# Editing a minibinder against an MGMT family protein

The target was an MGMT family protein from Candidatus Saccharibacteria.

Target sequence: MVNNGNLQQAVYKLMSILPAEKVTTYGDLAVMAGSPGAARIVGGIAHSGPEELPWHRLVNVQGGLAIGYPGGQDAQRQLLAHDGIDCDNQYRVCDFATRRWRPKL

Starting minibinder: QDKEVKKAIKQIEKYLYELDGEYNQFVEESSSLSSSVREAAKEFYDEAERKAKEFEDILKKNPDADPKTLRELRRLLRKMEDLLRKFRRAR

Modelled complex:
């Protein structure tokens, strides 16, 4: 099995190419990084990841904002709004299916 | 004192990320499960969101590292540990 270092590098790369108007999920990153089922590990990678990567655009499978985001979900919502990504009053990305990054294989 | 508040904040943030990750992985692993099971897990996640909001309220109301803030953070931390245990047990 690929160790966490290889997963981390793949996740960093994927986040670096995530389009500005799109979001991705912990599970989608895990699958794209070659480790399906590793969504929890991806969450840990995001928690301690480089600040310059767009971690505010990482959401759960329902489009929900990270409950542990630094400054809270309001802070994440504000960053998403700066990118033109609206969220509802329940902290879910509006038009999530459209916003969800679906890169081609 | 200040270090203890900072430590409690980091522990709460860690547990919130763990709760978020546990729910996301559960939902993805359970895609074939009934909607009623997923709805029960959502109630658990909603409780976690309420605790995260309480955390942010504590920080906004009590920006200083005083003993009241530390007591509130430690109480919240215990509740979050219990919540994480309950969720893991329900899986």
């Amino acid at each position: 099995m690929v160790n966490n270092g290889n997963l981390q590098q793949a996740v960093y790369k994927l986040m670096s190419i995530l389009p500005a108007e799109k979001v991705t999920t912990y599970g989608d990153l895990a699958v794209m990084a070659g480790s399906p089922g590793a969504a929890r590990i991806v969450g840990g990678i995001a928690h301690s990841g480089p600040e310059e990567l767009p971690w505010h655009r990482l959401v759960n499978v329902q489009g929900g904002l990270a409950i542990g985001y630094p400054g809270g979900q309001d802070a994440q919502r504000q960053l998403l709004a700066h990118d033109g990504i609206d969220c509802d009053n329940q902290y879910r990305v509006c038009d999530f299916a459209t916003r969800r990054w679906r890169p081609k294989l | 004192q200040d270090k203890e508040v900072k430590k409690a904040i980091k522990q709460i943030e860690k547990y919130l990320y763990e709760l978020d990750g546990e729910y996301n992985q559960f939902v993805e692993e359970s895609s074939s499960l009934s909607s009623s099971v997923r709805e029960a897990a959502k109630e658990f996640y909603d409780e976690a969101e309420r605790k995260a909001k309480e955390f942010e309220d504590i920080l906004k109301k009590n920006p200083d590292a005083d003993p009241k803030t530390l007591r509130e953070l430690r109480r919240l931390l215990r509740k979050m540990e219990d919540l994480l245990r309950k969720f893991r047990r329900a899986r």

Every structure and binding outcome described here was predicted by computation, and none was measured.

## 1. Mutant K10R + N24D

K10R + N24D was predicted to be beneficial relative to the starting design and became the running best. Both edits lay in the binder's first helix. K10 had made no steady contact, whereas R10 formed a backbone hydrogen bond with target H47. D24 kept the asparagine's packing against target Y26 and N60, reached V61, and added hydrogen bonds to the backbone of G27 and V61. A carboxylate is a good acceptor for backbone NH groups, which may explain the gain, although neither edit was tried alone.

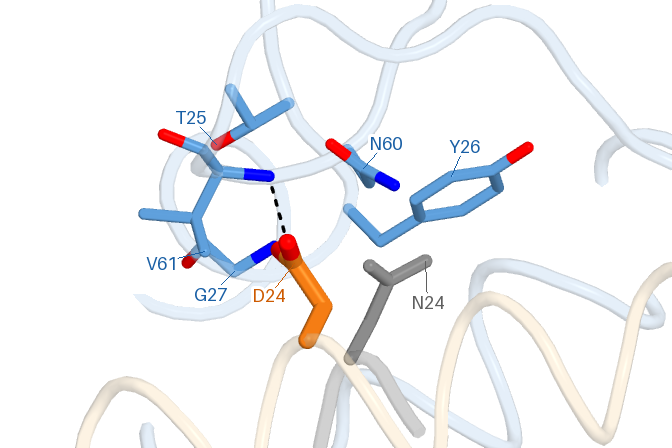
N24D is shown beside target T25, Y26, G27, N60 and V61, with the old side chain in gray, the new one in orange and target residues in blue. The close-ups each come from a single predicted structure, whose polar contacts are dashed; the discussion ignores those that don't recur across predictions.

## 2. Mutant Y17S + D20R

Y17S + D20R was predicted to be neutral, so the running best stayed. In helix 1, Y17 had rested against target G43, A46, H47, A66 and P70, while D20 had packed against Y26 and I67 and hydrogen-bonded to the I67 backbone. Neither replacement held a steady contact. The binder adopted a different pose, so the tie did not show that the original side chains were dispensable in the old one.

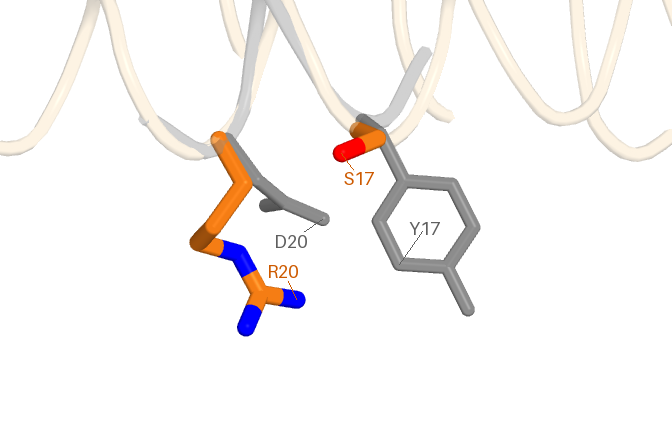
Y17S + D20R is shown with the old binder laid onto the new pose and no target residue near enough to draw.

## 3. Mutant E13T + R88K

The predicted effect of E13T + R88K was negative, and the mutant was set aside. T13, in helix 1, packed against target H47, where the glutamate had only grazed H47, G68 and P70. In helix 3, K88 still placed a positive charge near target R40, so any repulsion probably remained. Binder Y17 and Q25 also lost their packing with target A66 and A39, respectively, which may have outweighed the closer fit at position 13.

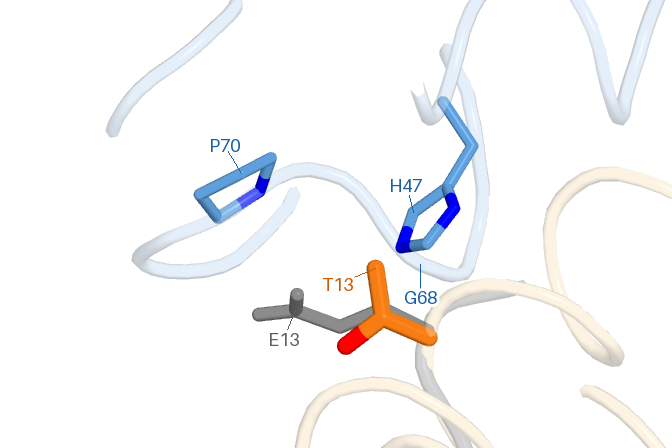
E13T is shown with target H47, G68 and P70.

## 4. Mutant A52F

A52F was expected to reduce affinity and was not kept. The alanine in helix 2 had packed against target I67, and the phenylalanine reached G68 as well. However, binder D20 lost both its packing with I67 and its hydrogen bond to that residue's backbone. The large ring plausibly disturbed the fit around this target loop, trading a well-placed polar interaction for extra nonpolar contact.

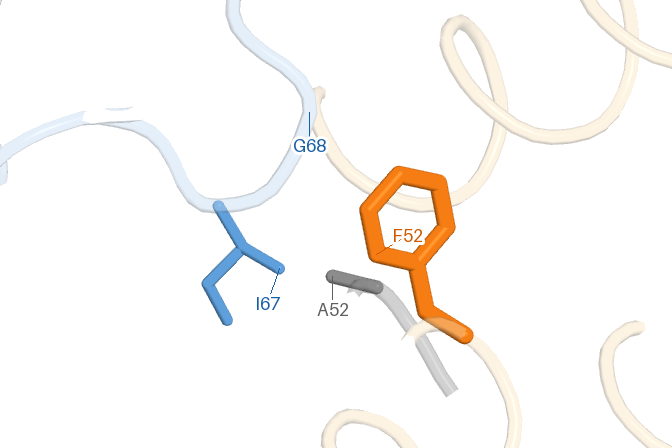
A52F is shown next to target I67 and G68.

## 5. Mutant E13R + E56Q

E13R + E56Q was expected to enhance affinity, and both edits entered the running best. Like the glutamate before it, R13 only brushed target H47, G68 and P70. In helix 2, Q56 lightly touched target Y69, G71 and G72, where E56 had just grazed G72. These faint contacts did not explain the gain. The pair made the binder more positive, but any role for charge remained a guess.

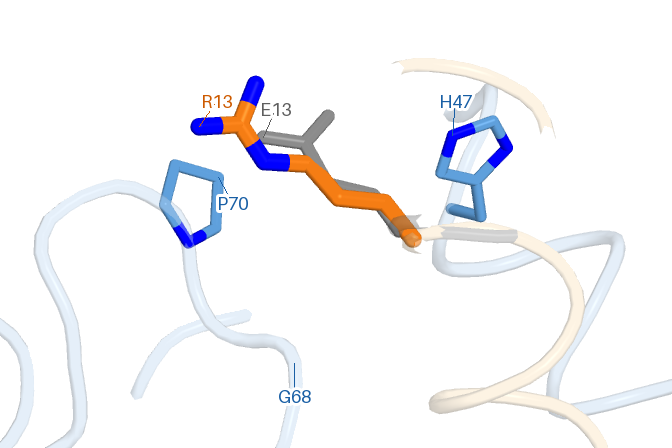
E13R is shown near target H47, G68 and P70.

## 6. Mutant D24L + A48L

D24L + A48L was predicted to be strongly deleterious and was discarded. The mutant could not be placed on the target with confidence, so its contacts were unknown. A leucine side chain cannot make the hydrogen bonds that D24 had formed with the backbone of target G27 and V61. In helix 2, A48 had sat at the edge of target I67, where a leucine might have crowded the loop. Either edit could have been responsible.

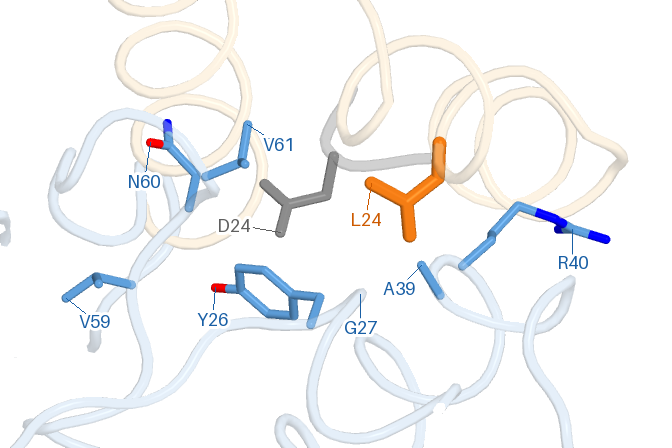
D24L, laid onto the earlier design's pose, is shown with target Y26, G27, A39, R40, V59, N60 and V61.

## 7. Mutant E22P + L84I

For E22P + L84I the predicted effect was strongly negative, and the running best was unchanged. No reliable bound arrangement emerged. E22 had packed against target R40 and formed a salt bridge with it, while L84, in helix 3, had only skimmed that arginine. Proline lacks both the charge and the backbone NH needed for helical hydrogen bonding, so disruption of helix 1 was a likely cause, though L84I may have contributed.

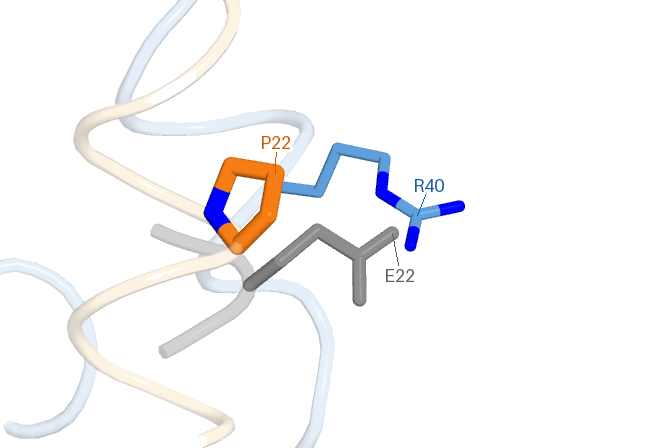
E22P is shown beside target R40.

## 8. Mutant L16A + Q56E

L16A + Q56E was predicted to be beneficial and replaced the running best. In helix 1, L16 had packed against target I67 and G68, whereas A16 met only I67. Binder Y17 now packed against G68 and D20 hydrogen-bonded to its backbone, suggesting that the smaller side chain let the loop settle closer. The restored E56 packed against target G71 and G72 and hydrogen-bonded to the G71 backbone. The gain came despite binder E18 losing a salt bridge with target R40.

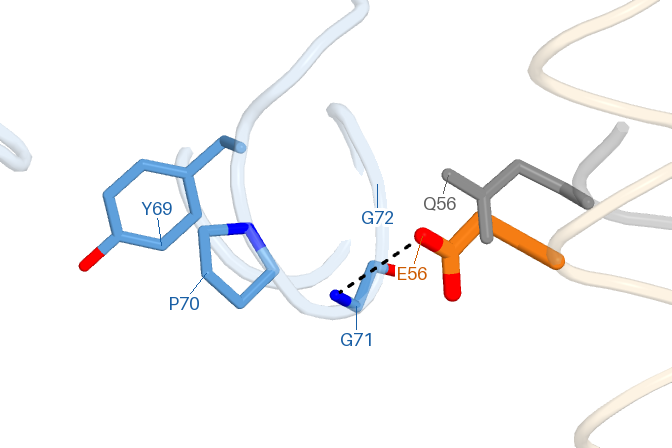
Q56E is shown with target Y69, P70, G71 and G72.

## 9. Mutant I9L

I9L was expected to reduce affinity sharply and was dropped. Neither side chain at this helix 1 position made steady contact with the target. Even so, binder A52 lost its packing with target I67, E56 its packing with G71, and Y23 a hydrogen bond with Q62. The effect was presumably indirect: leucine branches differently from isoleucine and may have altered how the binder's helices fitted together.

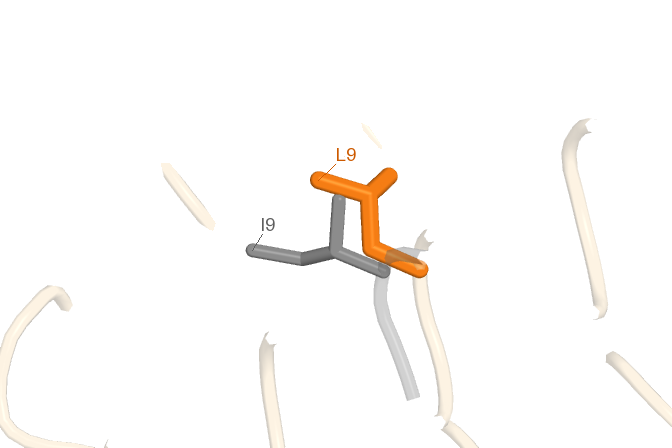
I9L is shown with no target residue close enough to draw.

## 10. Mutant R13Q + L19Q

The prediction for R13Q + L19Q was strongly deleterious, and neither edit was carried forward. R13 had by then packed against target P70, while Q13 met G68 instead. L19, also in helix 1, had grazed target I67, but Q19 made no steady contact. Binder Y17 gained packing, yet D20 lost its hold on target A66 and I67, including the hydrogen bond to the I67 backbone. As with A52F, that loss accompanied a poorer prediction.

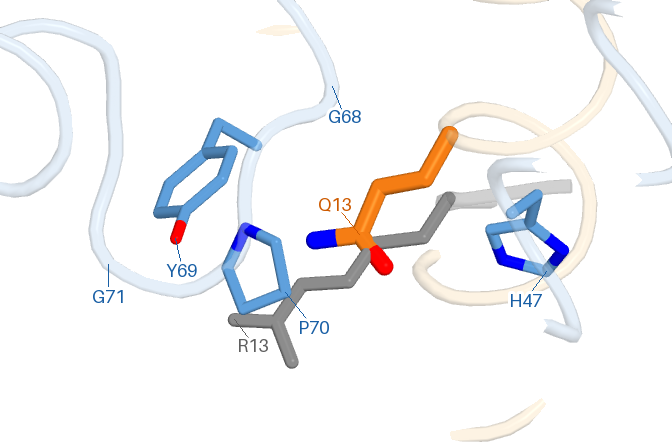
R13Q is shown near target H47, G68, Y69, P70 and G71.

## 11. Mutant E49A

E49A had a positive predicted effect and joined the running best. In helix 2, E49 had packed against target I67 and hydrogen-bonded to Q73, whereas alanine made only glancing contact with I67. Binder E22 also lost its salt bridge with target R40, so the contacts did not account for the improvement. Alanine favors helices, and it may also have avoided the cost of holding a charge beside the nonpolar I67.

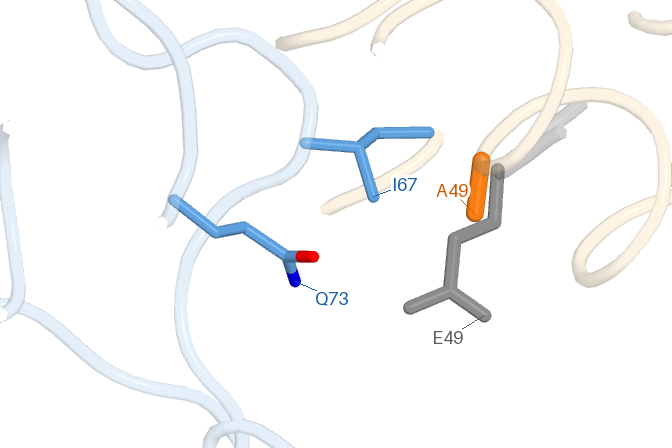
E49A is shown with target I67 and Q73.

## 12. Mutant K14G + E18L

K14G + E18L was expected to enhance affinity and became the running best. K14 had packed against target H47, which glycine only skimmed. One helical turn along, E18 had no steady contact, while L18 lightly touched target R40 and G44. Binder Q25 gained hydrogen bonds to the backbone of target G37 and R40. Removing the long lysine and adding a nonpolar neighbor may have seated helix 1 better, though their contributions could not be separated.

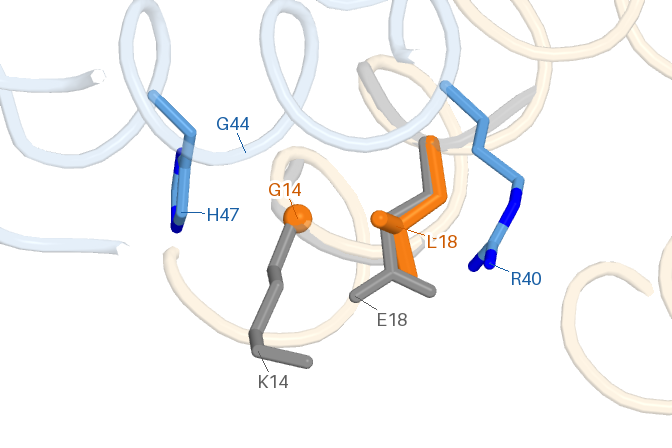
K14G + E18L is shown beside target R40, G44 and H47.

## 13. Mutant L18E + Q25L

L18E + Q25L was predicted to be deleterious, leaving the running best in place. E18 grazed target R40 without forming a salt bridge and no longer touched G44. Further along helix 1, L25 packed against target G37 and A39 but could not reproduce the glutamine's hydrogen bonds to the G37 and R40 backbone. That stretch of target probably suited a polar partner, although reversing E18L may also have mattered.

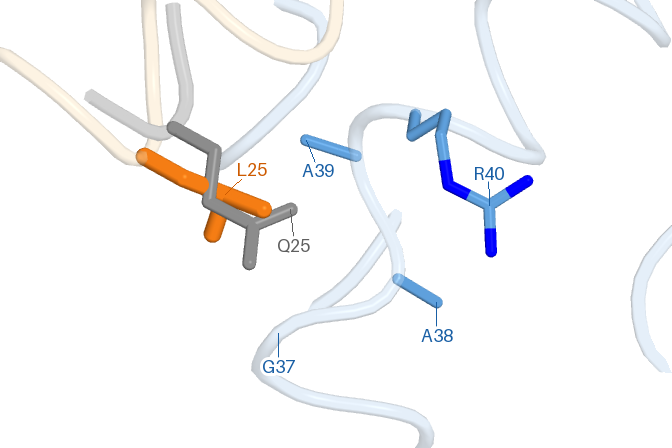
Q25L is shown with target G37, A38, A39 and R40.

## 14. Mutant Y23F + K61R

A large negative effect was predicted for Y23F + K61R, which was not kept. Y23, in helix 1, had lightly touched target N60 and Q62. F23 packed against Q62, while binder V27 lost its packing there. Binder position 61, in helix 2, made no steady contact as either lysine or arginine. Losing the tyrosine hydroxyl may have mattered near these polar target residues, but the modest contact changes did not explain so large a drop.

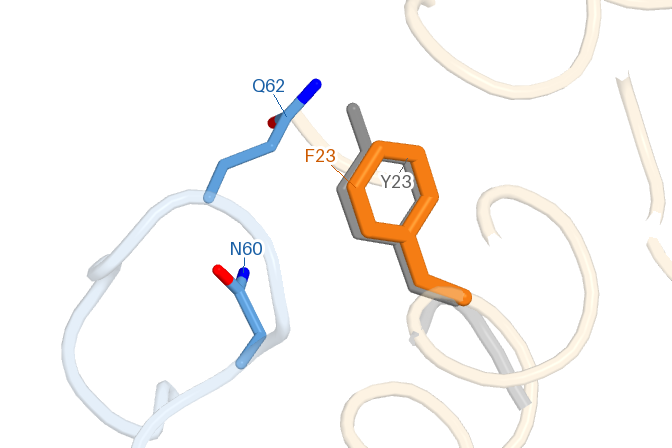
Y23F is shown next to target N60 and Q62.

## 15. Mutant L18K + L19V

L18K + L19V was expected to reduce affinity greatly and was set aside. K18 lost the light contact with target G44 and brought a positive charge near R40. V19 packed more closely against target I67 than leucine had, and binder E28 gained a salt bridge with target R100, but these additions did not compensate. Charge repulsion and valine's weaker helix preference were both possible causes.

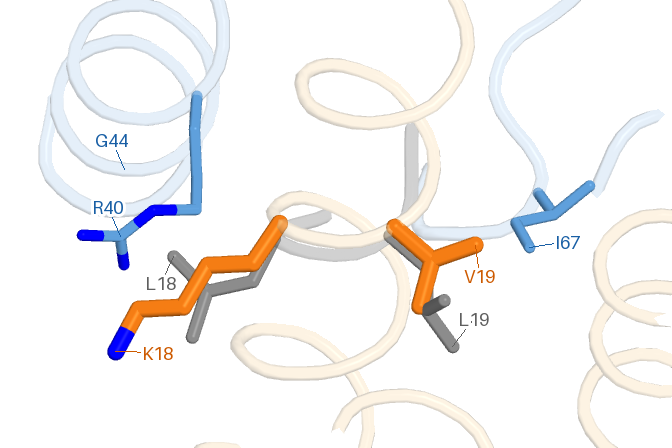
L18K + L19V is shown with target R40, G44 and I67.

## 16. Mutant G14K + A16L

G14K + A16L was predicted to be strongly deleterious and was not adopted. Restoring both original side chains brought back the packing of K14 against target H47 and of L16 against G68. Meanwhile, binder Y17 lost its packing with target A66 and Y69, and E56 lost its hydrogen bond to the G71 backbone. Together with mutants 8 and 12, this suggested that bulk at one or both positions kept neighboring residues from fitting well.

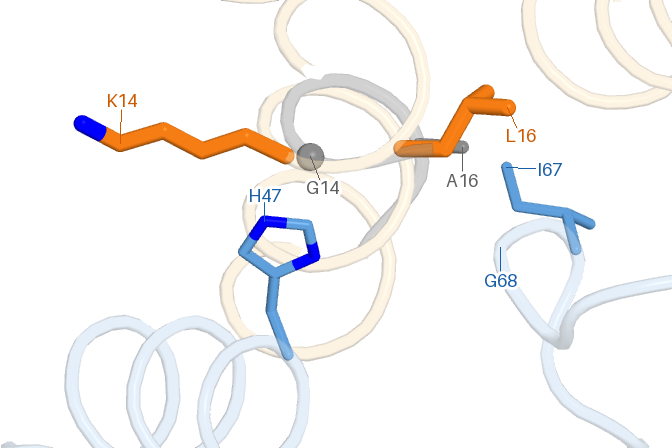
G14K + A16L is shown beside target H47, I67 and G68.

## What the predictions favored

The overall best was mutant 12, which carried K10R + E13R + K14G + L16A + E18L + N24D + E49A. It had a confidently modelled interface and was predicted to bind far better than the starting design.

Final minibinder: QDKEVKKAIRQIRGYAYLLDGEYDQFVEESSSLSSSVREAAKEFYDEAARKAKEFEDILKKNPDADPKTLRELRRLLRKMEDLLRKFRRAR

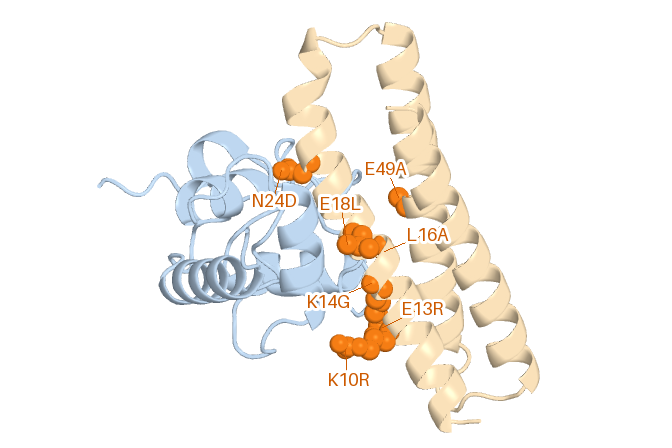
The whole final complex is shown with the target in pale blue, the binder in pale orange and the side chains that differ from the start as orange spheres.

Helix 1 carried most of the interface, and the predictions favored polar side chains that paired with the target's backbone: D20 with target I67 and G68, D24 with G27 and V61, and Q25 with G37 and R40. The aromatic Y17 lay across target A46, H47, A66, G68 and Y69, flanked by R10 at H47 and R13 at P70. From helix 2, binder Y45 and A52 covered target I67, E56 hydrogen-bonded to the G71 backbone, and K53 formed a salt bridge with D74.

Small residues were favored at binder positions 14, 16, 49 and 52, leucine at 18 and 19, and isoleucine at 9. Only the preferences at 9, 49 and 52 rested on single edits, so the rest were less certain. The predictions argued against crowding the target's I67 and G68, replacing backbone-binding polar groups with leucine, putting proline in helix 1, or adding positive charge near target R40. Extra packing was generally disfavored when it cost a hydrogen bond to the target's backbone.